Scientist: The target is a DUF3558 domain-containing protein from Amycolatopsis.

Target sequence: MAAADVLKSMDACTVLNQLLAGQGFDQGERKTTRNECVATKLDYGGLGIALDPVQNLAELQAQLPGTTGLQISGRKALMGQPSGPGSCEVGLEVDEHARAVVIASISRSDLRDQVCTAAQELATKLEPVLPRG

Starting minibinder sequence: NFDFLMSEEEYRGMSLEAAEYAVRKVMQRLFLMIADLERALRLGLADDREEVEEELREAKFYYEKQSAIFARVRKELRRREGLPD

Here is the predicted structure of the unmutated complex.
């Protein structure tokens, strides 16, 4: 089974709720039919994942200029801040035509410096459950 | 869409501590709404792009208004406690 097909079978909210268990977040809410979920924590912000079986990291780089490359547990990844200092995304390569994206938005101003660290920590938890291409 | 907003009159009817907490909650909701709308536009997910752009402009406008209220409430709290701004 191709990695993109496995990704299609995964439910973003089920995965997100498992990864955030015990951390004080509300249950995740599905954002789109594209298998994306976001969970919020009062007086903090929100964390989410998008499981995308049709777009890759090159397309993420085009959609989010200024990303930097990194490795998450040996998996190729990109990281960038789409709306300035309070938001951060980490995209993980799944396949030549598939990706998973972690989304962090920290609204509380005294915690915003942590936003990309928060995205990377969630990406690290997500990486082992993603299929290998 | 914006029925969670509070007026300046409503904030003035609260203790300063309650107002600070209330405006912080409203600002969090607006901040997350802005992020979600911007992501939707960036990814081409909007069914009606003009409608999403208008909602984004409104959310940013209200965020700035709430931010000004927050700054005034924080300044008054610090003044009451004898703390510098």
């Amino acid at each position: 089974m191709a990695a993109a097909d496995v990704l299609k079978s995964m439910d973003a909210c089920t995965v997100l709720n498992q990864l955030l268990a015990g951390q004080g977040f509300d249950q995740g809410e599905r954002k789109t039919t594209r298998n994306e979920c976001v969970a919020t924590k009062l007086d903090y912000g929100g964390l989410g994942i998008a499981l995308d079986p049709v777009q890759n990291l090159a397309e993420l780089q085009a959609q989010l200029p200024g990303t930097t490359g990194l490795q998450i547990s040996g998996r190729k990844a990109l990281m960038g801040q789409p709306s300035g200092p309070g938001s951060c995304e980490v995209g993980l390569e799944v396949d030549e035509h598939a990706r998973a994206v972690v989304i962090a938005s920290i609204s509380r101003s005294d915690l915003r410096d942590q936003v990309c660290t928060a995205a990377q920590e969630l990406a690290t938890k997500l990486e082992p459950v993603l299929p290998r291409g | 869409n914006f029925d969670f907003l509070m007026s300046e009159e409503e904030y003035r009817g609260m203790s300063l501590e309650a107002a600070e907490y209330a405006v912080r909650k409203v600002m969090q909701r607006l901040f997350l709404m802005i992020a979600d709308l911007e992501r939707a536009l960036r990814l081409g997910l909007a069914d009606d792009r003009e409608e999403v752009e208008e909602e984004l402009r409104e959310a940013k406008f209200y965020y700035e208004k709430q931010s000004a209220i927050f700054a005034r409430v924080r300044k008054e709290l610090r003044r009451r406690e004898g703390l510098p701004d």

All structures and binding outcomes here are computational estimates, and none has been measured.

The first mutant combines Q28N and E38K in the binder's second helix. What happens?

Colleague: Q28 hydrogen-bonds to the backbone of target K41, D43 and Y44 and rests against L42 and S107, while E38 hydrogen-bonds to target S83. The pair is predicted to weaken binding. N28 bonds only to S107, and K38 just grazes S83. Asparagine may be too short to reach the backbone, though either substitution could be responsible. The starting design remains the current lead.

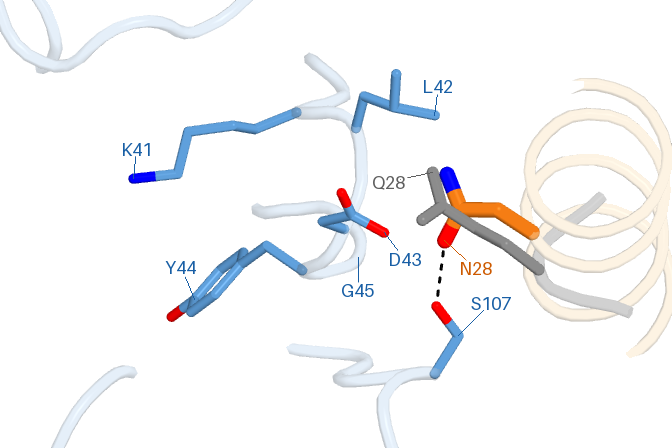
Q28N near target K41, D43, Y44 and S107, with the old side chain gray, the new one orange and target residues blue. In every panel, a dashed line is a polar contact in that particular model; the discussion ignores those that don't recur across predictions.

Scientist: What about Q28S with D36W?

Colleague: Q28 makes those backbone bonds, and binder D36 forms a salt bridge with target K31. This mutant is predicted to bind far worse, and its placement is uncertain. Serine probably lacks glutamine's reach, and tryptophan replaces a complementary charge with bulk.

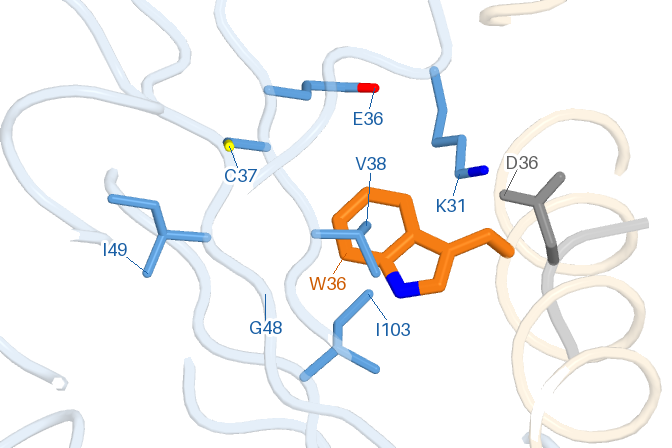
D36W near target K31, E36, V38 and I103.

Scientist: And changing two arginines, with R24A and R42E?

Colleague: R24 pairs with target D43. R42 pairs with target E89 and lies against Q63 and P82. The substitutions are predicted to be strongly deleterious, and no reliable pose emerges. Both remove a positive partner for a target acid, and glutamate at 42 might also repel E89.

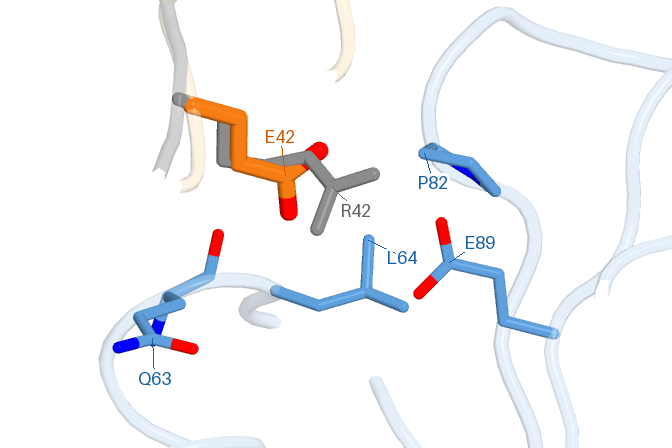
R42E overlaid on the earlier design's pose, near target Q63, P82 and E89.

Scientist: How does L32P with R39K fare?

Colleague: L32 sits on target strand residues T40, G45, G46 and S105. R39 forms salt bridges with target E36 and E89 and touches I103. Binding is predicted to be severely impaired, with no dependable pose. Proline lacks the backbone hydrogen a helix needs, so it may distort helix 2, while lysine may span two acids less easily than arginine.

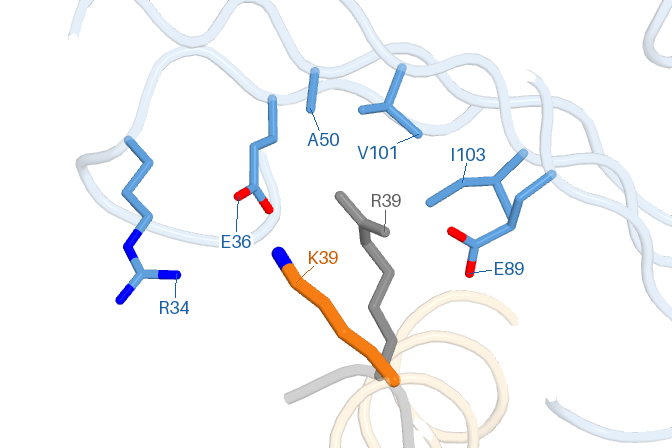
R39K near target E36, E89 and I103.

Scientist: Suppose the binder takes D36E and R39D.

Colleague: D36 pairs with target K31, and R39 with the two target acids. This combination is predicted to weaken binding greatly. The binder's new E36 keeps the K31 bridge, and its Q28 gains contact with target G45, but D39 puts a negative charge beside E89. Repulsion in place of attraction is a plausible cause, although the pair does not isolate it.

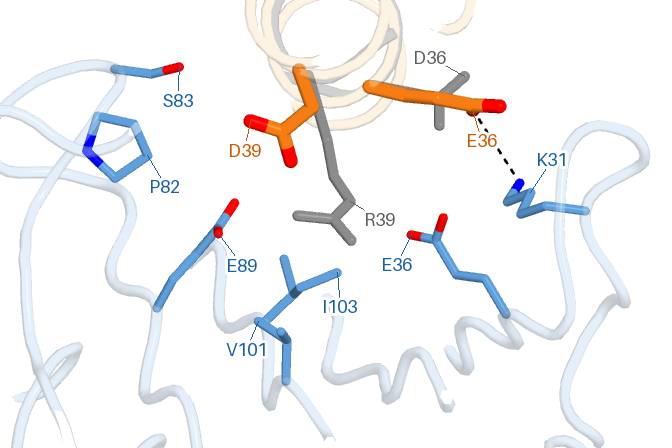
R39D and D36E near target K31, E36 and E89.

Scientist: What do F31M and E38S do?

Colleague: The F31 ring nestles among target G86, S105, I106, S107 and R112, and E38 bonds to target S83. The mutant is predicted to bind much worse. M31 retains only S107, and S38 hardly reaches S83. A flexible methionine probably covers this surface less well than a flat ring, and the lost hydrogen bond may add to the cost.

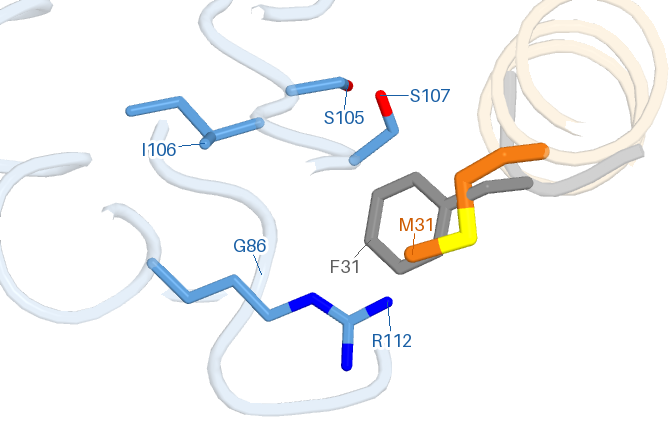
F31M near target G86, S105, I106, S107 and R112.

Scientist: And E38W together with R42P?

Colleague: These replace the partners of target S83 and E89, and are predicted to be highly deleterious. The complex is too uncertain to read contacts from. I would suspect both the loss of polar interactions and the strain of a proline within the helix.

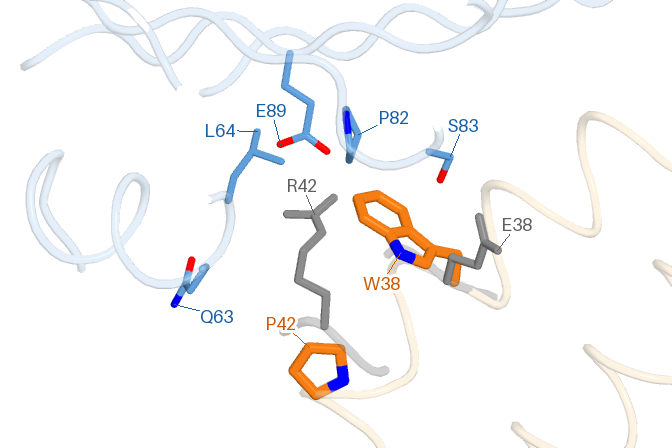
E38W and R42P overlaid on the earlier design's pose, near target P82, S83 and E89.

Scientist: What about A35T with R42Q?

Colleague: A35 only brushes target S87 and S105, whereas R42 holds the bridge to target E89. The pair is predicted to impair binding sharply, leaving no trustworthy pose. Glutamine suits a helix but has no charge to offer E89. Branched threonine is less comfortable in a helix than alanine, so either could contribute.

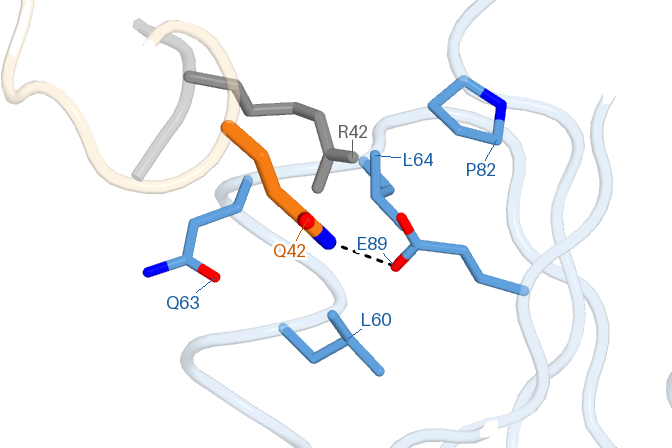
R42Q near target Q63, P82 and E89.

Scientist: How do E38Q and R39F come out?

Colleague: E38 bonds to target S83, and R39 engages target E36, E89 and I103. Much weaker binding is predicted, without a settled arrangement. Phenylalanine could in principle lie against I103, but it cannot form salt bridges, which may matter more between two acids. The share due to E38Q is unknown.

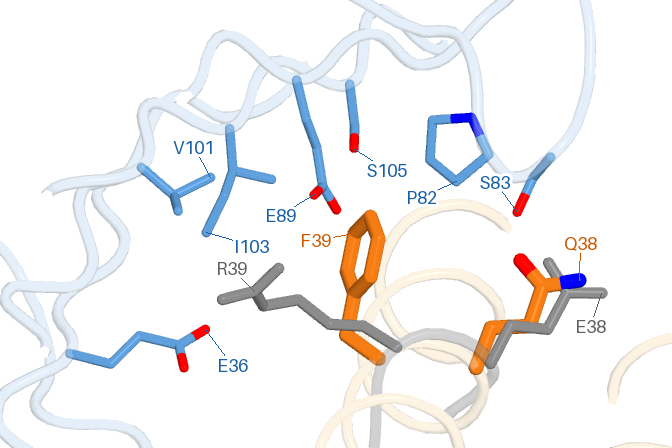
R39F and E38Q overlaid on the earlier design's pose, near target E36, S83, E89 and I103.

Scientist: And L32W paired with R39D?

Colleague: L32 covers the patch around target G45 and G46, while R39 faces the acids. This mutant is predicted to bind far worse and cannot be placed reliably. Glycines let a helix approach closely, so tryptophan may be too large there, and aspartate again reverses the charge at 39.

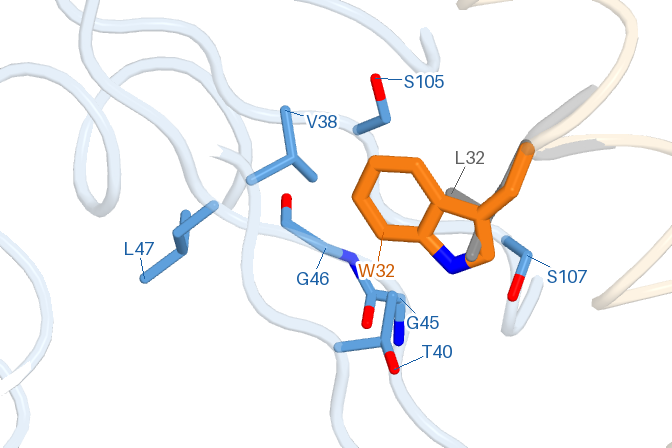
L32W overlaid on the earlier design's pose, near target T40, G45, G46 and S105.

Scientist: What happens with Q28I and F31H?

Colleague: Q28 bonds to the target backbone, and F31, a helical turn away, covers the area around target I106. Together the substitutions are predicted to be very deleterious, and the pose is unresolved. Isoleucine's side chain cannot hydrogen-bond, and histidine is smaller and more polar than phenylalanine, so two neighboring anchors may be compromised.

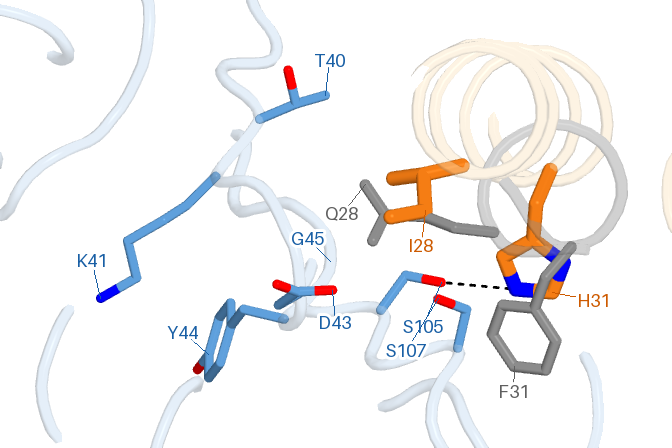
Q28I and F31H near target K41, D43, Y44, S105 and S107.

Scientist: What if F31M comes with M14L?

Colleague: M14 lies in a binder loop without lasting target contact, and F31 provides the ring just described. Binding is predicted to weaken greatly, with no clear pose. Since both mutants containing F31M fare similarly, losing the ring is a reasonable suspect, though M14L could affect the binder's fold.

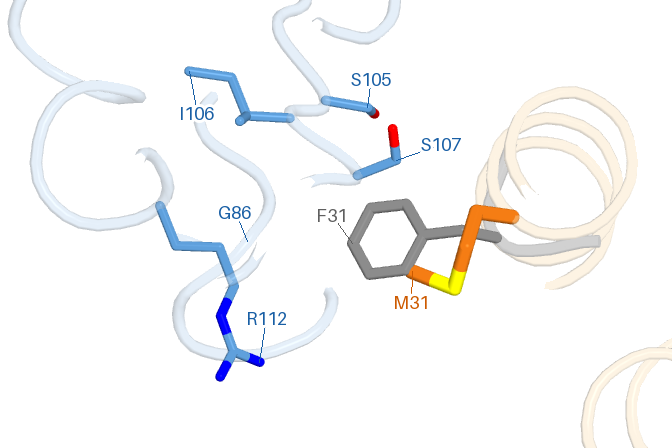
F31M beside target G86, S105, I106, S107 and R112.

Scientist: How about K25V and R80K?

Colleague: K25 leans on target L42, and R80, in helix 3, has no persistent target contact. This pair is predicted to improve binding over the starting design, and it becomes the current lead. V25 still touches L42, K80 makes no steady contact, and binder D36 loses its packing against target K31. Nonpolar valine may suit a leucine neighbor better than lysine does, but the contacts do not clearly explain the gain or assign it to either substitution.

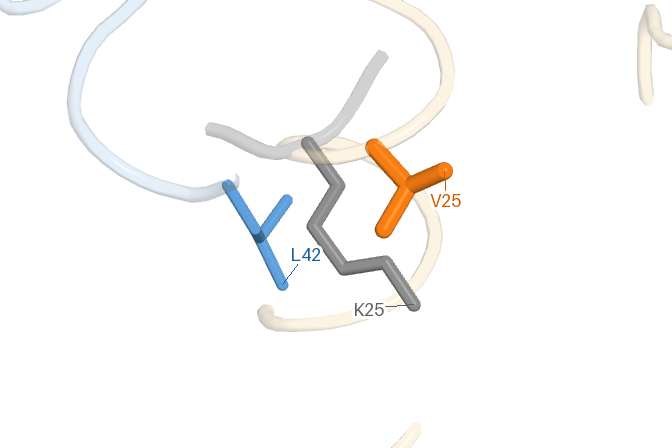
K25V beside target L42.

Scientist: With those two carried forward, what do L43W and F70L do?

Colleague: L43, near the end of helix 2, touches only target Q63, and F70 in helix 3 has no regular target partner. The mutant is predicted to bind better, so both substitutions join the current lead. W43 lies against target A50, Q63 and V101, with a backbone hydrogen bond to Q55, while L70 makes no steady contact. Among other shifts, binder Q28 gains target G45, R39 loses its bridge to target E89, and R42 leaves target Q63. The large indole plausibly covers nonpolar surface that leucine cannot reach, although F70L may contribute.

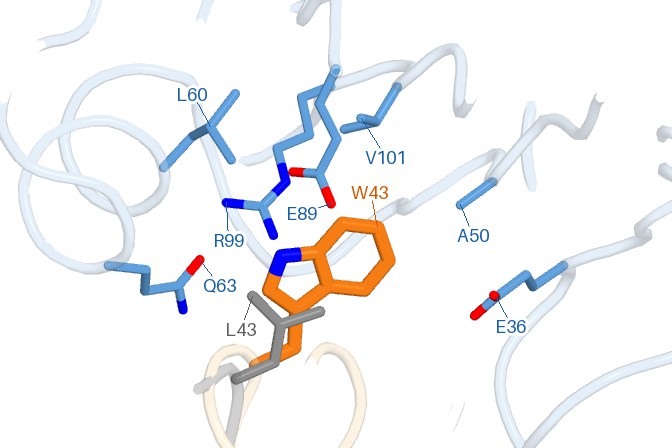
L43W near target A50, L60, Q63 and V101.

Scientist: On that background, what about V52A and R74E?

Colleague: Both sit in helix 3 without sustained target contact. They are predicted to be neutral and are not kept. Neither new residue engages the target. Binder R39 gains packing against target E36, while R24 loses its bridge to target D43, L32 its contact with target G46, and W43 its bond to target Q55. Those three interactions may therefore be dispensable.

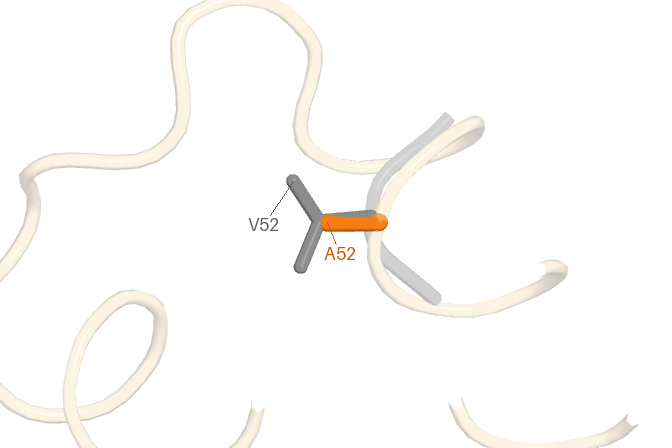
V52A, with no target residue close enough to be drawn.

Scientist: And R74E alongside D36E?

Colleague: R74 has no steady partner on the target. Binder D36 bridges to target K31 but also sits near the like charge of target E36. Binding is predicted to stay about the same, so the current lead stands. The new glutamate at 36 touches K31 without a salt bridge, E74 remains unengaged, and R24 again loses its bridge. These charge pairs probably add little here.

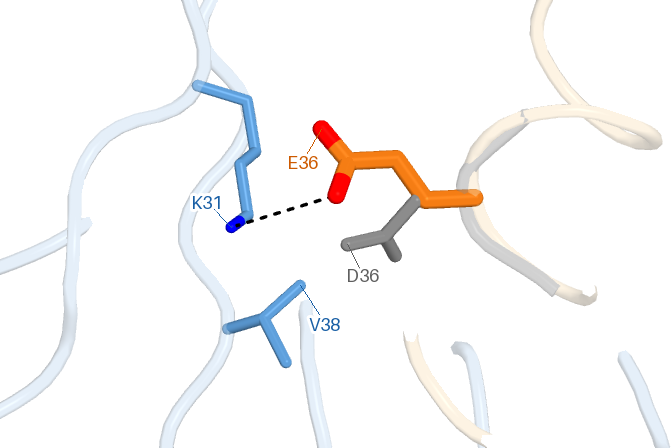
D36E near target K31 and V38.

Scientist: What does Y21R with D36E give?

Colleague: Y21, in helix 2, rests on target L42, and D36 pairs with target K31. The predicted effect is neutral, and neither is adopted. R21 has no stable contact, binder E36 keeps only its packing against K31, and binder Q28 loses target S107. This suggests that the tyrosine is a peripheral contact.

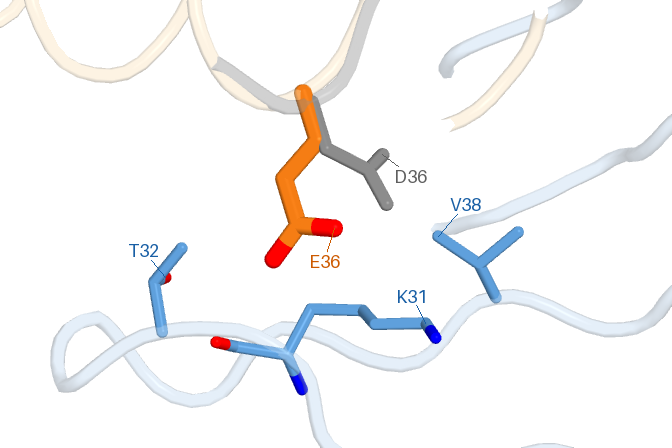
D36E near target K31, T32 and V38.

Scientist: How do R39K and R42H compare with the current lead?

Colleague: There, R39 pairs with target E36 and touches I103, while R42 pairs with target E89 and touches P82. The substitutions are predicted to impair binding severely, and no convincing pose remains. Lysine keeps the charge but lacks arginine's broad hydrogen-bonding group, and histidine is shorter and mostly uncharged. Reach and shape may thus matter along with charge.

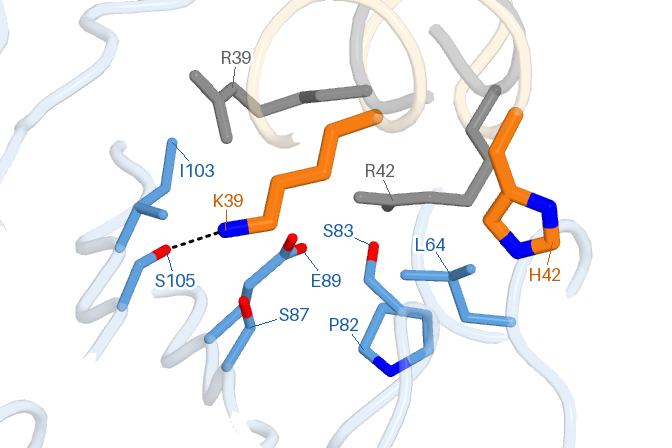
R42H and R39K near target P82, E89 and I103.

Scientist: And R42G with W43R?

Colleague: R42 supplies the bridge to target E89, and W43 covers target A50, Q63 and V101. This mutant is predicted to bind far worse. G42 scarcely meets Q63. R43 touches Q63 and takes over the E89 bridge, but lies near positively charged target R99. Binder D36 is no longer close to target E36, and binder L45 loses target T32. Relocating the bridge apparently cannot offset some mix of lost packing, repulsion and a helix-loosening glycine.

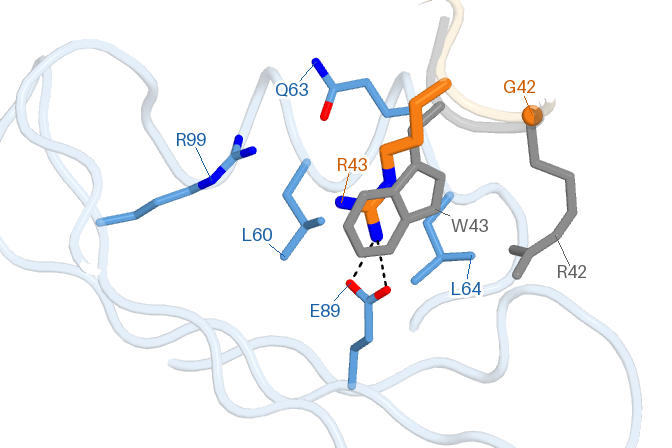
W43R and R42G near target Q63, E89 and R99, with the old binder overlaid on the new pose.

Scientist: Which design is best overall?

Colleague: The one carrying K25V, L43W, F70L and R80K. It is predicted to bind far better than the starting design, with a confidently modelled interface.

Final sequence: NFDFLMSEEEYRGMSLEAAEYAVRVVMQRLFLMIADLERALRWGLADDREEVEEELREAKFYYEKQSAILARVRKELRRKEGLPD

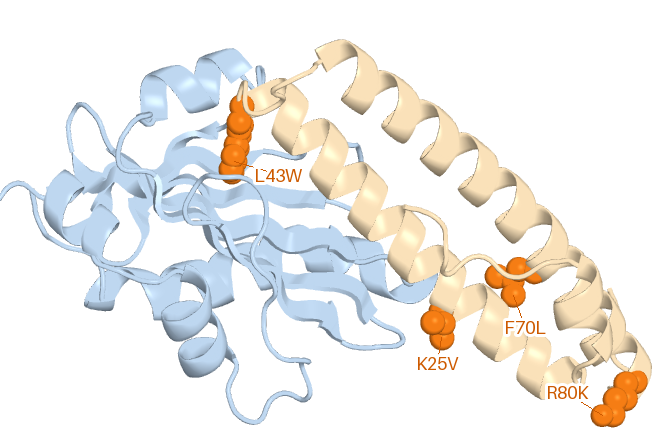
The whole final complex, with the target pale blue, the binder pale orange and side chains that differ from the start as orange spheres.

Scientist: So what does this target want from a binder?

Colleague: The predictions favor an interface carried by helix 2, with small additions from binder L45 against target T32 and R34, and binder Y63 bonding to target R112. They favor glutamine at 28 to reach the target backbone, leucine at 32 over the glycines, and phenylalanine at 31 against target S105 to S107. Arginines at 39 and 42 meet target E36 and E89, and glutamate at 38 bonds to target S83. The best design also places valine at 25 beside target L42 and tryptophan at 43 over target A50 and V101. Because the substitutions come in pairs, each preference is an inference.

Binder positions 21, 52 and 74 appear tolerant, and either acid serves at 36. The predictions argue against proline or glycine in the binding helix, shortening Q28, giving up the rings at 31 and 43, enlarging L32, and replacing the arginines at 39 and 42, whether with acids or with milder alternatives.